# Tuning a minibinder against D-aminoacyl-tRNA deacylase

The surface this binder covers, on D-aminoacyl-tRNA deacylase from *Pediococcus pentosaceus*, is mostly beta strands and their neighboring loops. The 72-residue minibinder pairs its first and third strands with target strands and lays a helix against the adjoining surface.

Target sequence: MRVVIQRVSKASVTIEENVVGKVGPGFMLLVAFNDEDTDADLDFAVRKIVNMRIFEDEQAKMNLSINDVKGAILSVSQFTLFASTKKGNRPSFTKSGNPELASKLYDQFNAKLRATGIEVQTGQFGADMQVELVNDGPVTIVLDTQNKE

Starting binder: GEEERRFFRPMEGRDASEESREEVLAAAEELADEVKRAFGSDGLVDVDVDIDVFFEDGLWFARQRIRIRRRQ

Folding the sequences together gives this model.
């Protein structure tokens, strides 16, 4: 599972010229899954996103989480699985992707985020989407949950 | 193994200068490259990132437009 986490002052997603999701301060997430992703990968990503301290406090120190600032999440996923190799090759997306599995993992991921009490706005899985955002920072985290033994 | 990469560009020390504008643009461009690398443009999904740097309230900001489209 891979997540690009961008701290934003605002973000929105548009499908066919209609805004279908919009948030103020918080995160925009770009999320991708693979066929090895499990419930443990989802739980790990949710825990990291909810608990990371990357918002400044009154002393300009990054001591606050998204919950501490009552931030919202715009969660956006691509609609197919990606493949990765163990030998350091760059991940690539395959044409044979499994959109049903990716849709299921995405729905489960968003449900787990919402279960923590955070407002989650989404695009539409499988649609052509345009995301617009204003970086707050920028502060950006790329998270990869690959279990490699 | 989990992997986490962080890209920070703090607001402290920013001003109206062209140097500050270029630093904001460079940080946003690095992020755009990471988004494209992370999601790969050679799959069934095409991910494009356009960046606009704008001035507001005495500071430079980055705006991103991310287009996600099915390749077919």
């Amino acid at each position: 599972m891979r997540v690009v986490i961008q701290r934003v002052s605002k973000a929105s997603v548009t499908i066919e010229e209609n805004v279908v999701g919009k948030v103020g301060p918080g995160f925009m997430l770009l999320v991708a899954f693979n066929d090895e992703d499990t419930d443990a990968d989802l739980d790990f990503a949710v825990r990291k996103i909810v608990n990371m301290r990357i918002f400044e406090d009154e002393q300009a120190k990054m001591n606050l989480s998204i919950n501490d600032v009552k931030g919202a999440i715009l969660s956006v996923s691509q609609f197919t699985l990606f493949a990765s190799t163990k030998k350091g090759n760059r991940p690539s997306f395959t044409k044979s992707g499994n959109p049903e599995l990716a849709s299921k993992l995405y729905d489960q991921f968003n449900a787990k985020l919402r279960a923590t009490g955070i407002e989650v706005q989404t695009g539409q899985f499988g649609a052509d989407m345009q995301v617009e955002l204003v970086n707050d920072g920028p502060v950006t985290i790329v998270l990869d949950t690959q279990n490699k033994e | 193994g989990e992997e986490e990469r962080r890209f920070f560009r703090p607001m402290e020390g920013r001003d109206a200068s062209e140097e500050s504008r270029e630093e904001v643009l460079a940080a946003a461009e690095e992020l755009a490259d990471e988004v494209k690398r992370a999601f790969g443009s050679d799959g069934l999904v095409d991910v494009d990132v356009d960046i606009d740097v704008f001035f507001e309230d005495g500071l430079w900001f980055a705006r991103q437009r991310i287009r996600i489209r099915r390749r077919q």

All structures and binding outcomes here are computed predictions, with no experiment behind them. Each round mutates the working design, the best variant so far.

## Round 1: R5M, A38Q, A62S

Q: What do R5M and A62S in the strands do alongside helix mutation A38Q?

A: Predicted affinity falls, so the start remains the working design. Binder M5 rests against target K48, I141 and L143 but lacks arginine's backbone hydrogen bond to V142. Binder Q38 and S62 make side-chain hydrogen bonds to target R2 and N135. The whole binder shifts, and its E4 loses a salt bridge to target K48, which may offset those additions.

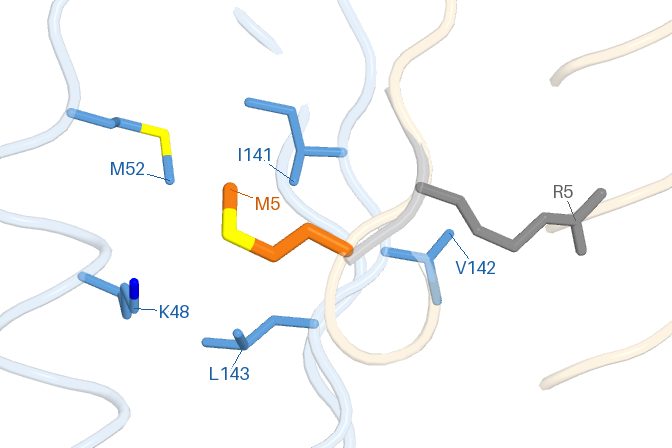
R5M near target K48, I141, V142 and L143, with the old side chain gray, the new one orange and target residues blue. Each close-up shows one of several predicted models, with close polar atoms joined by dashes; the description keeps to bonds found in a majority of the models.

## Round 2: R14L, V45M

Q: How does the binder take R14L in a loop and V45M in strand 2?

A: It is predicted to bind far worse, and both are dropped. Binder R14 had hydrogen-bonded to the backbone of target G137, while binder V45 sat against target Q78 and F79. The variant cannot be placed reliably, so the cause stays open.

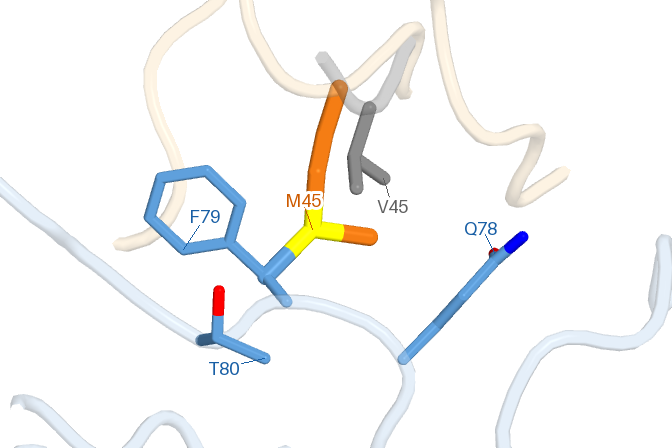
V45M beside target Q78, F79 and T80.

## Round 3: E2A, A38I, D42G

Q: What if E2A and D42G remove loop charges while A38I enlarges a helix residue?

A: Predicted affinity rises, and all three are kept. Binder A2 stays on target F44 and adds T145. Binder I38 still touches target R2, without the earlier hydrogen bond, and binder position 42 remains peripheral. Elsewhere, binder V35 meets target L30. Extra nonpolar contact may help, though no single mutation can claim the gain.

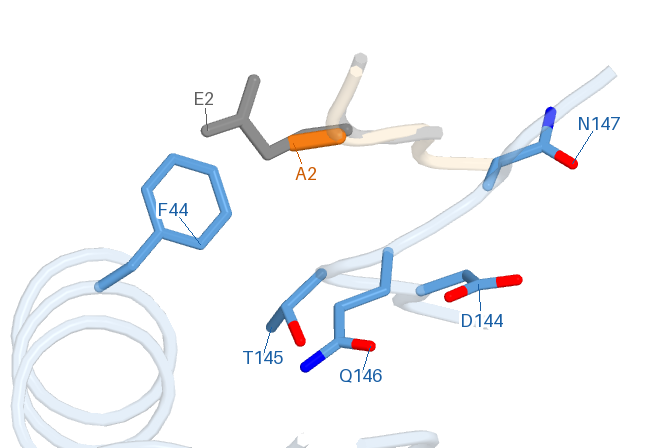
E2A with target F44, T145 and N147.

## Round 4: L31F, L59R

Q: What comes of L31F in the helix with L59R in strand 3?

A: Predicted affinity is about the same, and neither is kept. Binder L31 touches target Q6, whereas phenylalanine also reaches V4, M28, L133 and T140. Binder R59 only grazes target G137. The wider footprint brings no net benefit in this pairing.

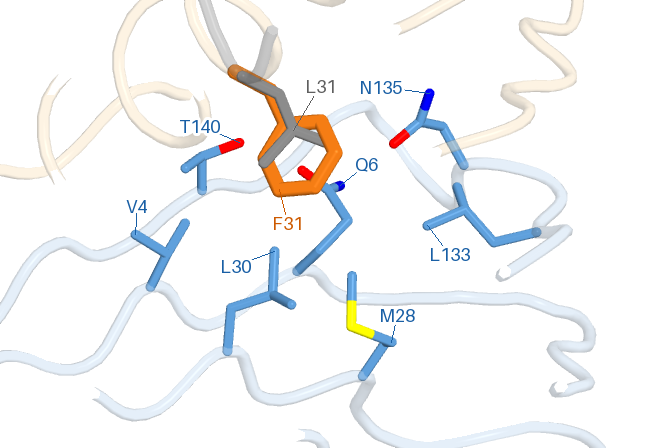
L31F among target V4, Q6, M28, L133 and T140.

## Round 5: E3K, L31F

Q: And if L31F comes with E3K in strand 1?

A: Predicted affinity is slightly higher, and both join the working design. Binder F31 covers the same broad patch. Binder K3 keeps the backbone pairing with target D144 but loses a hydrogen bond to N147. A positive charge may suit that acidic neighborhood, though E3K is not tested alone.

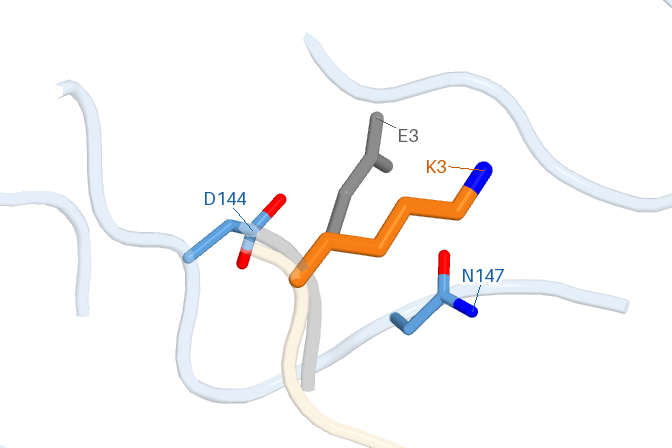
E3K next to target D144 and N147.

## Round 6: F31L, I66Y

Q: What happens when F31L takes a ring off the helix and I66Y puts one on strand 3?

A: The exchange is computed to be unfavorable and is discarded. Binder L31 gives up target V4, M28 and L133. Binder Y66 keeps the backbone pairing with target V131, touches L133 and hydrogen-bonds to Q6. Either lost helix packing or the bulky tyrosine could be responsible.

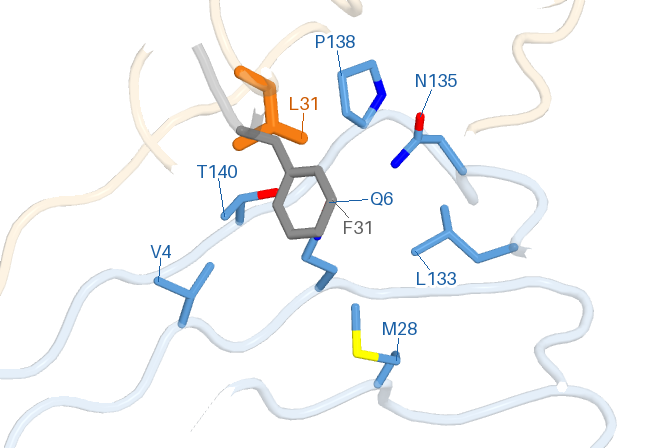
F31L facing target V4, Q6, M28 and L133.

## Round 7: S41A, Q64I

Q: How do two polar-to-nonpolar mutations, S41A and Q64I, fare?

A: Predicted affinity rises slightly, and both carry forward. In strand 3, binder I64 loses glutamine's hydrogen bond to target N135 but still pairs with and leans on L133. In a loop, binder A41 leaves target F93 and just brushes L81. Isoleucine's preference for strands and nonpolar neighbors may contribute.

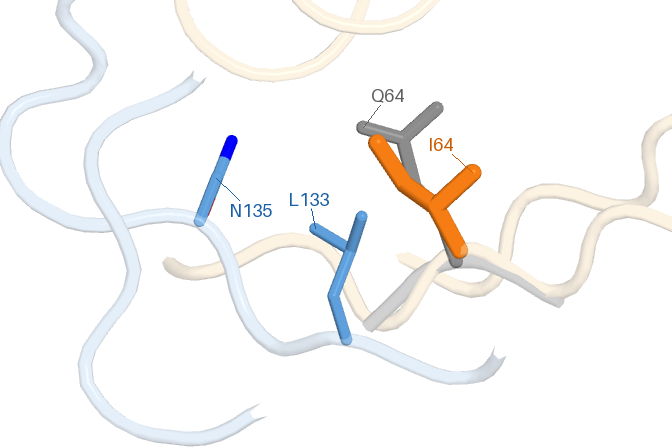
Q64I alongside target L133 and N135.

## Round 8: R6L, F61Q, I66D

Q: What follows from the strand mutations R6L, F61Q and I66D?

A: The variant is predicted to bind worse and is set aside. Binder position 6 trades a backbone bond with target V142 for contact with I141 and L143. Binder Q61 still meets target V134, and binder D66 still pairs with target V131. Placing aspartate's charge in such nonpolar surroundings is plausibly costly.

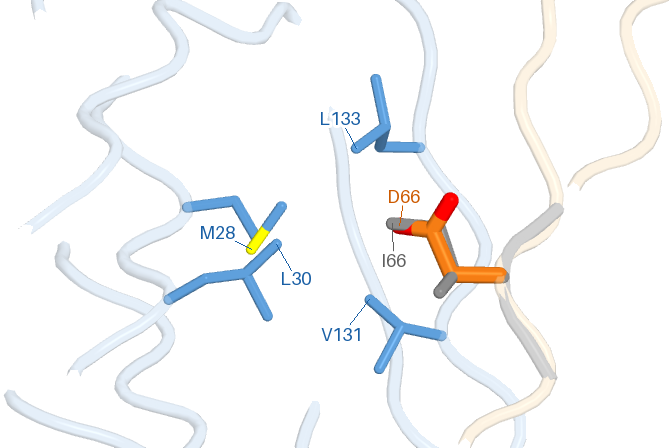
I66D near target M28, L30, V131 and L133.

## Round 9: A2T, I38K, R63W

Q: Where do A2T near the N-terminus, I38K in the helix and R63W in strand 3 lead?

A: Predicted affinity falls sharply, so none is retained. Binder I38 had rested on target R2 and V4, and binder R63 on target E132. Lysine near an arginine, or losing a positive charge beside glutamate, could hurt, but the new arrangement is too uncertain to tell.

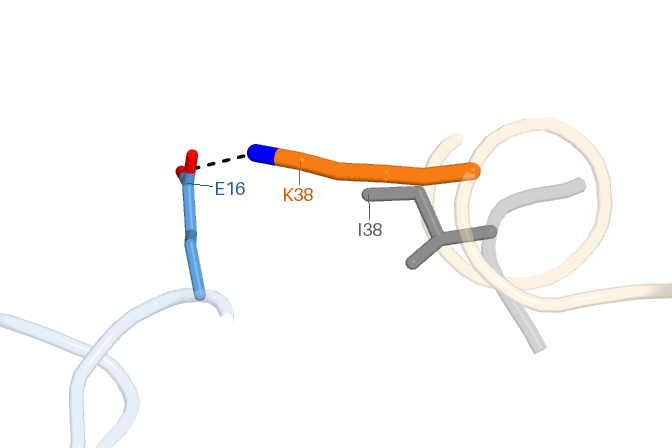
I38K with target E16, the old binder overlaid on the new pose.

## Round 10: E34I, I68F

Q: What is the effect of E34I in the helix and I68F in strand 3?

A: The pair is predicted to bind slightly better and enters the working design. Binder I34 keeps target V142 and adds V4. Binder F68 retains target Q78 and the backbone pairing with M129 while reaching L30. Both extend hydrophobic contact, a likely reason for the small gain.

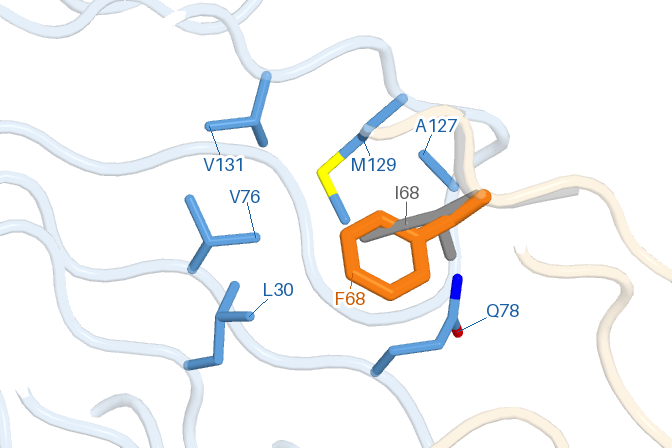
I68F among target L30, V76, Q78 and M129.

## Round 11: K3Y, F31H

Q: How does the design respond to K3Y and F31H?

A: Predicted affinity is far lower, and the working design stands. In strand 1, binder K3 had paired with target D144, and in the helix binder F31 had covered target V4, Q6, M28 and L133. Without a dependable model of the new complex, neither mutation can be singled out.

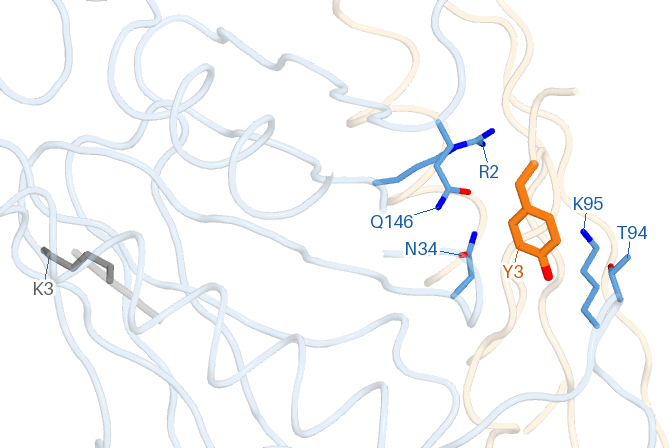
K3Y with target R2, N34, T94, K95 and Q146, the old binder overlaid on the new pose.

## Round 12: E4D, F8S

Q: What if E4D and F8S shorten side chains in strand 1 and the following loop?

A: Predicted affinity hardly moves, and neither is adopted. Binder D4 still touches target I141 but loses the salt bridge to K48. Binder S8 exchanges packing on target V139 for hydrogen bonds to the backbone of P138 and T140. These changes may cancel.

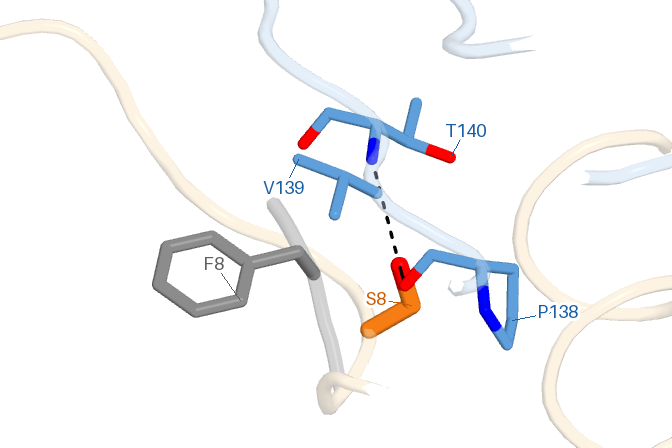
F8S beside target P138, V139 and T140.

## Round 13: F7Y, G42M

Q: What about larger side chains, with F7Y in strand 1 and G42M in a loop?

A: Computed binding is essentially unchanged, so both are left behind. Binder Y7 preserves the contacts with target T140 and V142. Binder M42 reaches target F79, F82 and F93, where glycine only skimmed L81. Packing lost elsewhere may balance the addition.

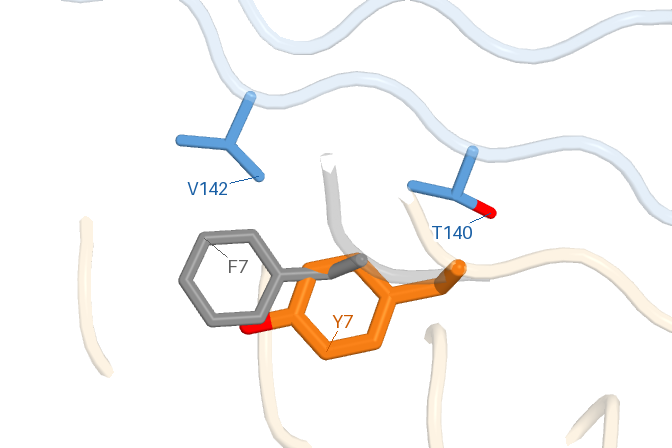
F7Y against target T140 and V142.

## Round 14: F31W, R63L, R70H

Q: How does F31W in the helix combine with R63L and R70H in strand 3?

A: Predicted affinity is lower, and all are dropped. Binder W31 adds target L30 and T140, plus a hydrogen bond to Q6, and binder H70 adds target F79. Binder L63 loses target V134. Tryptophan may crowd its neighbors, or the arginines may be missed beside acidic target E132 and D128.

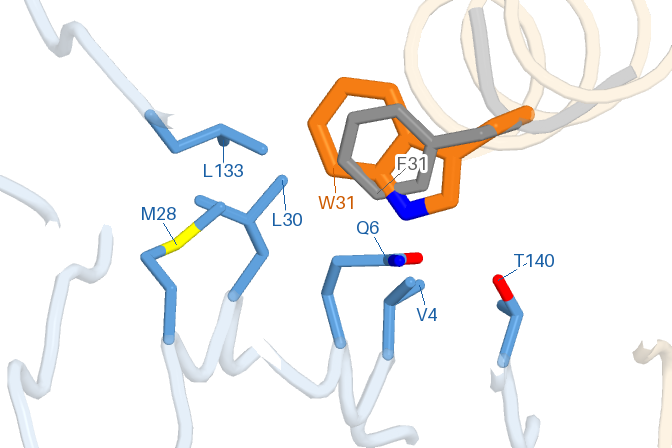
F31W among target V4, Q6, M28, L30, L133 and T140.

## Round 15: R65L, I66F, R70F

Q: What do R65L, I66F and R70F do by making strand 3 more hydrophobic?

A: The set is computed to be unfavorable and is not kept. Binder F66 gains target L133 and binder F70 gains target F79. However, binder L65 cannot make arginine's salt bridge to target E132, and the bridge from binder E4 to target K48 also disappears. Those losses may outweigh the packing.

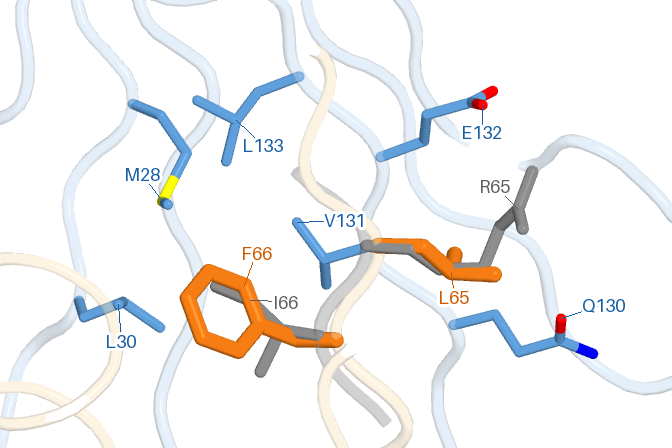
I66F and R65L along target Q130, V131, E132 and L133.

## Round 16: K3V, F68I

Q: What results from putting beta-branched residues in the strands with K3V and F68I?

A: Predicted affinity falls, leaving the working design as it is. Binder I68 no longer reaches target L30. Binder V3 moves onto target K48 and L143, while binder A2 takes over the pairing with target D144, suggesting that strand 1 slips by a residue. Either change could matter.

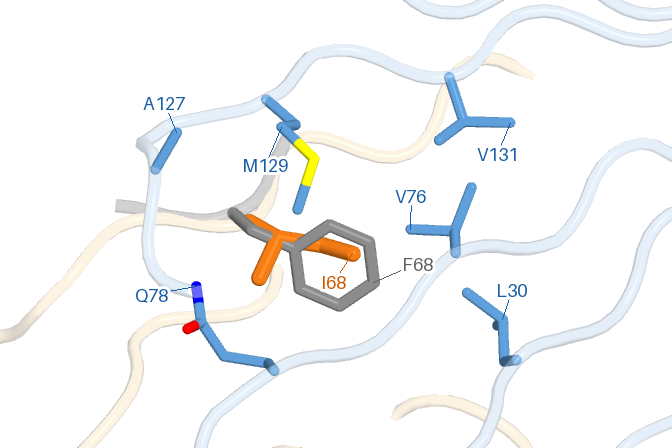
F68I near target L30, V76, Q78 and M129.

## Round 17: F31H, I38L, R67A

Q: How do F31H and I38L in the helix fare with R67A in strand 3?

A: Predicted affinity stays roughly level, and none is carried forward. Binder H31 retains only target Q6, and binder A67 nearly lets go of target Q130. Binder L38 gains target R2, A32 and F82, perhaps compensating. Histidine at this position therefore need not bring the large predicted loss of round 11.

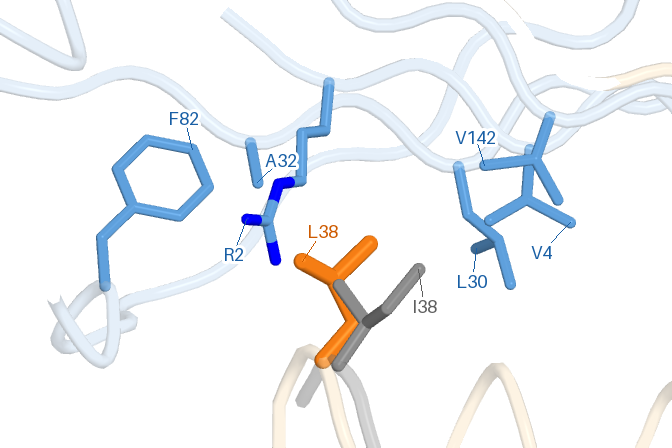
I38L with target R2, V4, A32 and F82.

## The resulting design

The best design comes from round 10 and is predicted to bind far better than the start, with a confidently modelled interface. It carries E2A, E3K, L31F, E34I, A38I, S41A, D42G, Q64I and I68F.

Final binder: GAKERRFFRPMEGRDASEESREEVLAAAEEFADIVKRIFGAGGLVDVDVDIDVFFEDGLWFARIRIRFRRRQ

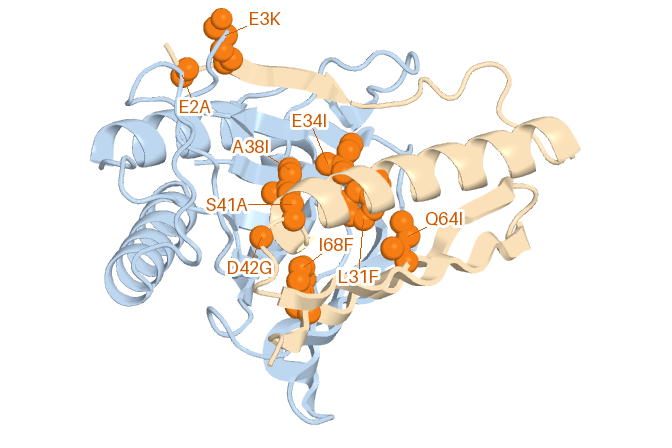
The final complex, with the target pale blue, the binder pale orange and side chains that differ from the start as orange spheres.

## What this target wants

The predictions favor a binder anchored by backbone pairing. Binder positions 3, 5 and 7 pair with target D144, V142 and T140, and binder positions 62, 64, 66 and 68 pair with target N135, L133, V131 and M129.

Around target V4, M28, L30 and L133, they favor hydrophobic side chains: phenylalanine at binder positions 31 and 68, and isoleucine at 34, 64 and 66, with binder I38 and F39 nearby. Beside acidic target D144, E132 and D128, they favor keeping binder K3, R63, R65 and R70 positive. Because mutations come in groups, each preference is an inference.

The predictions argue against combinations that put aspartate or an aromatic ring at binder position 66, strip those positive charges, or replace binder R14 and V45 together. Extra contact alone does not reliably raise predicted affinity, so added bulk looks most useful where it meets nonpolar surface and leaves strand pairing and charge partners intact.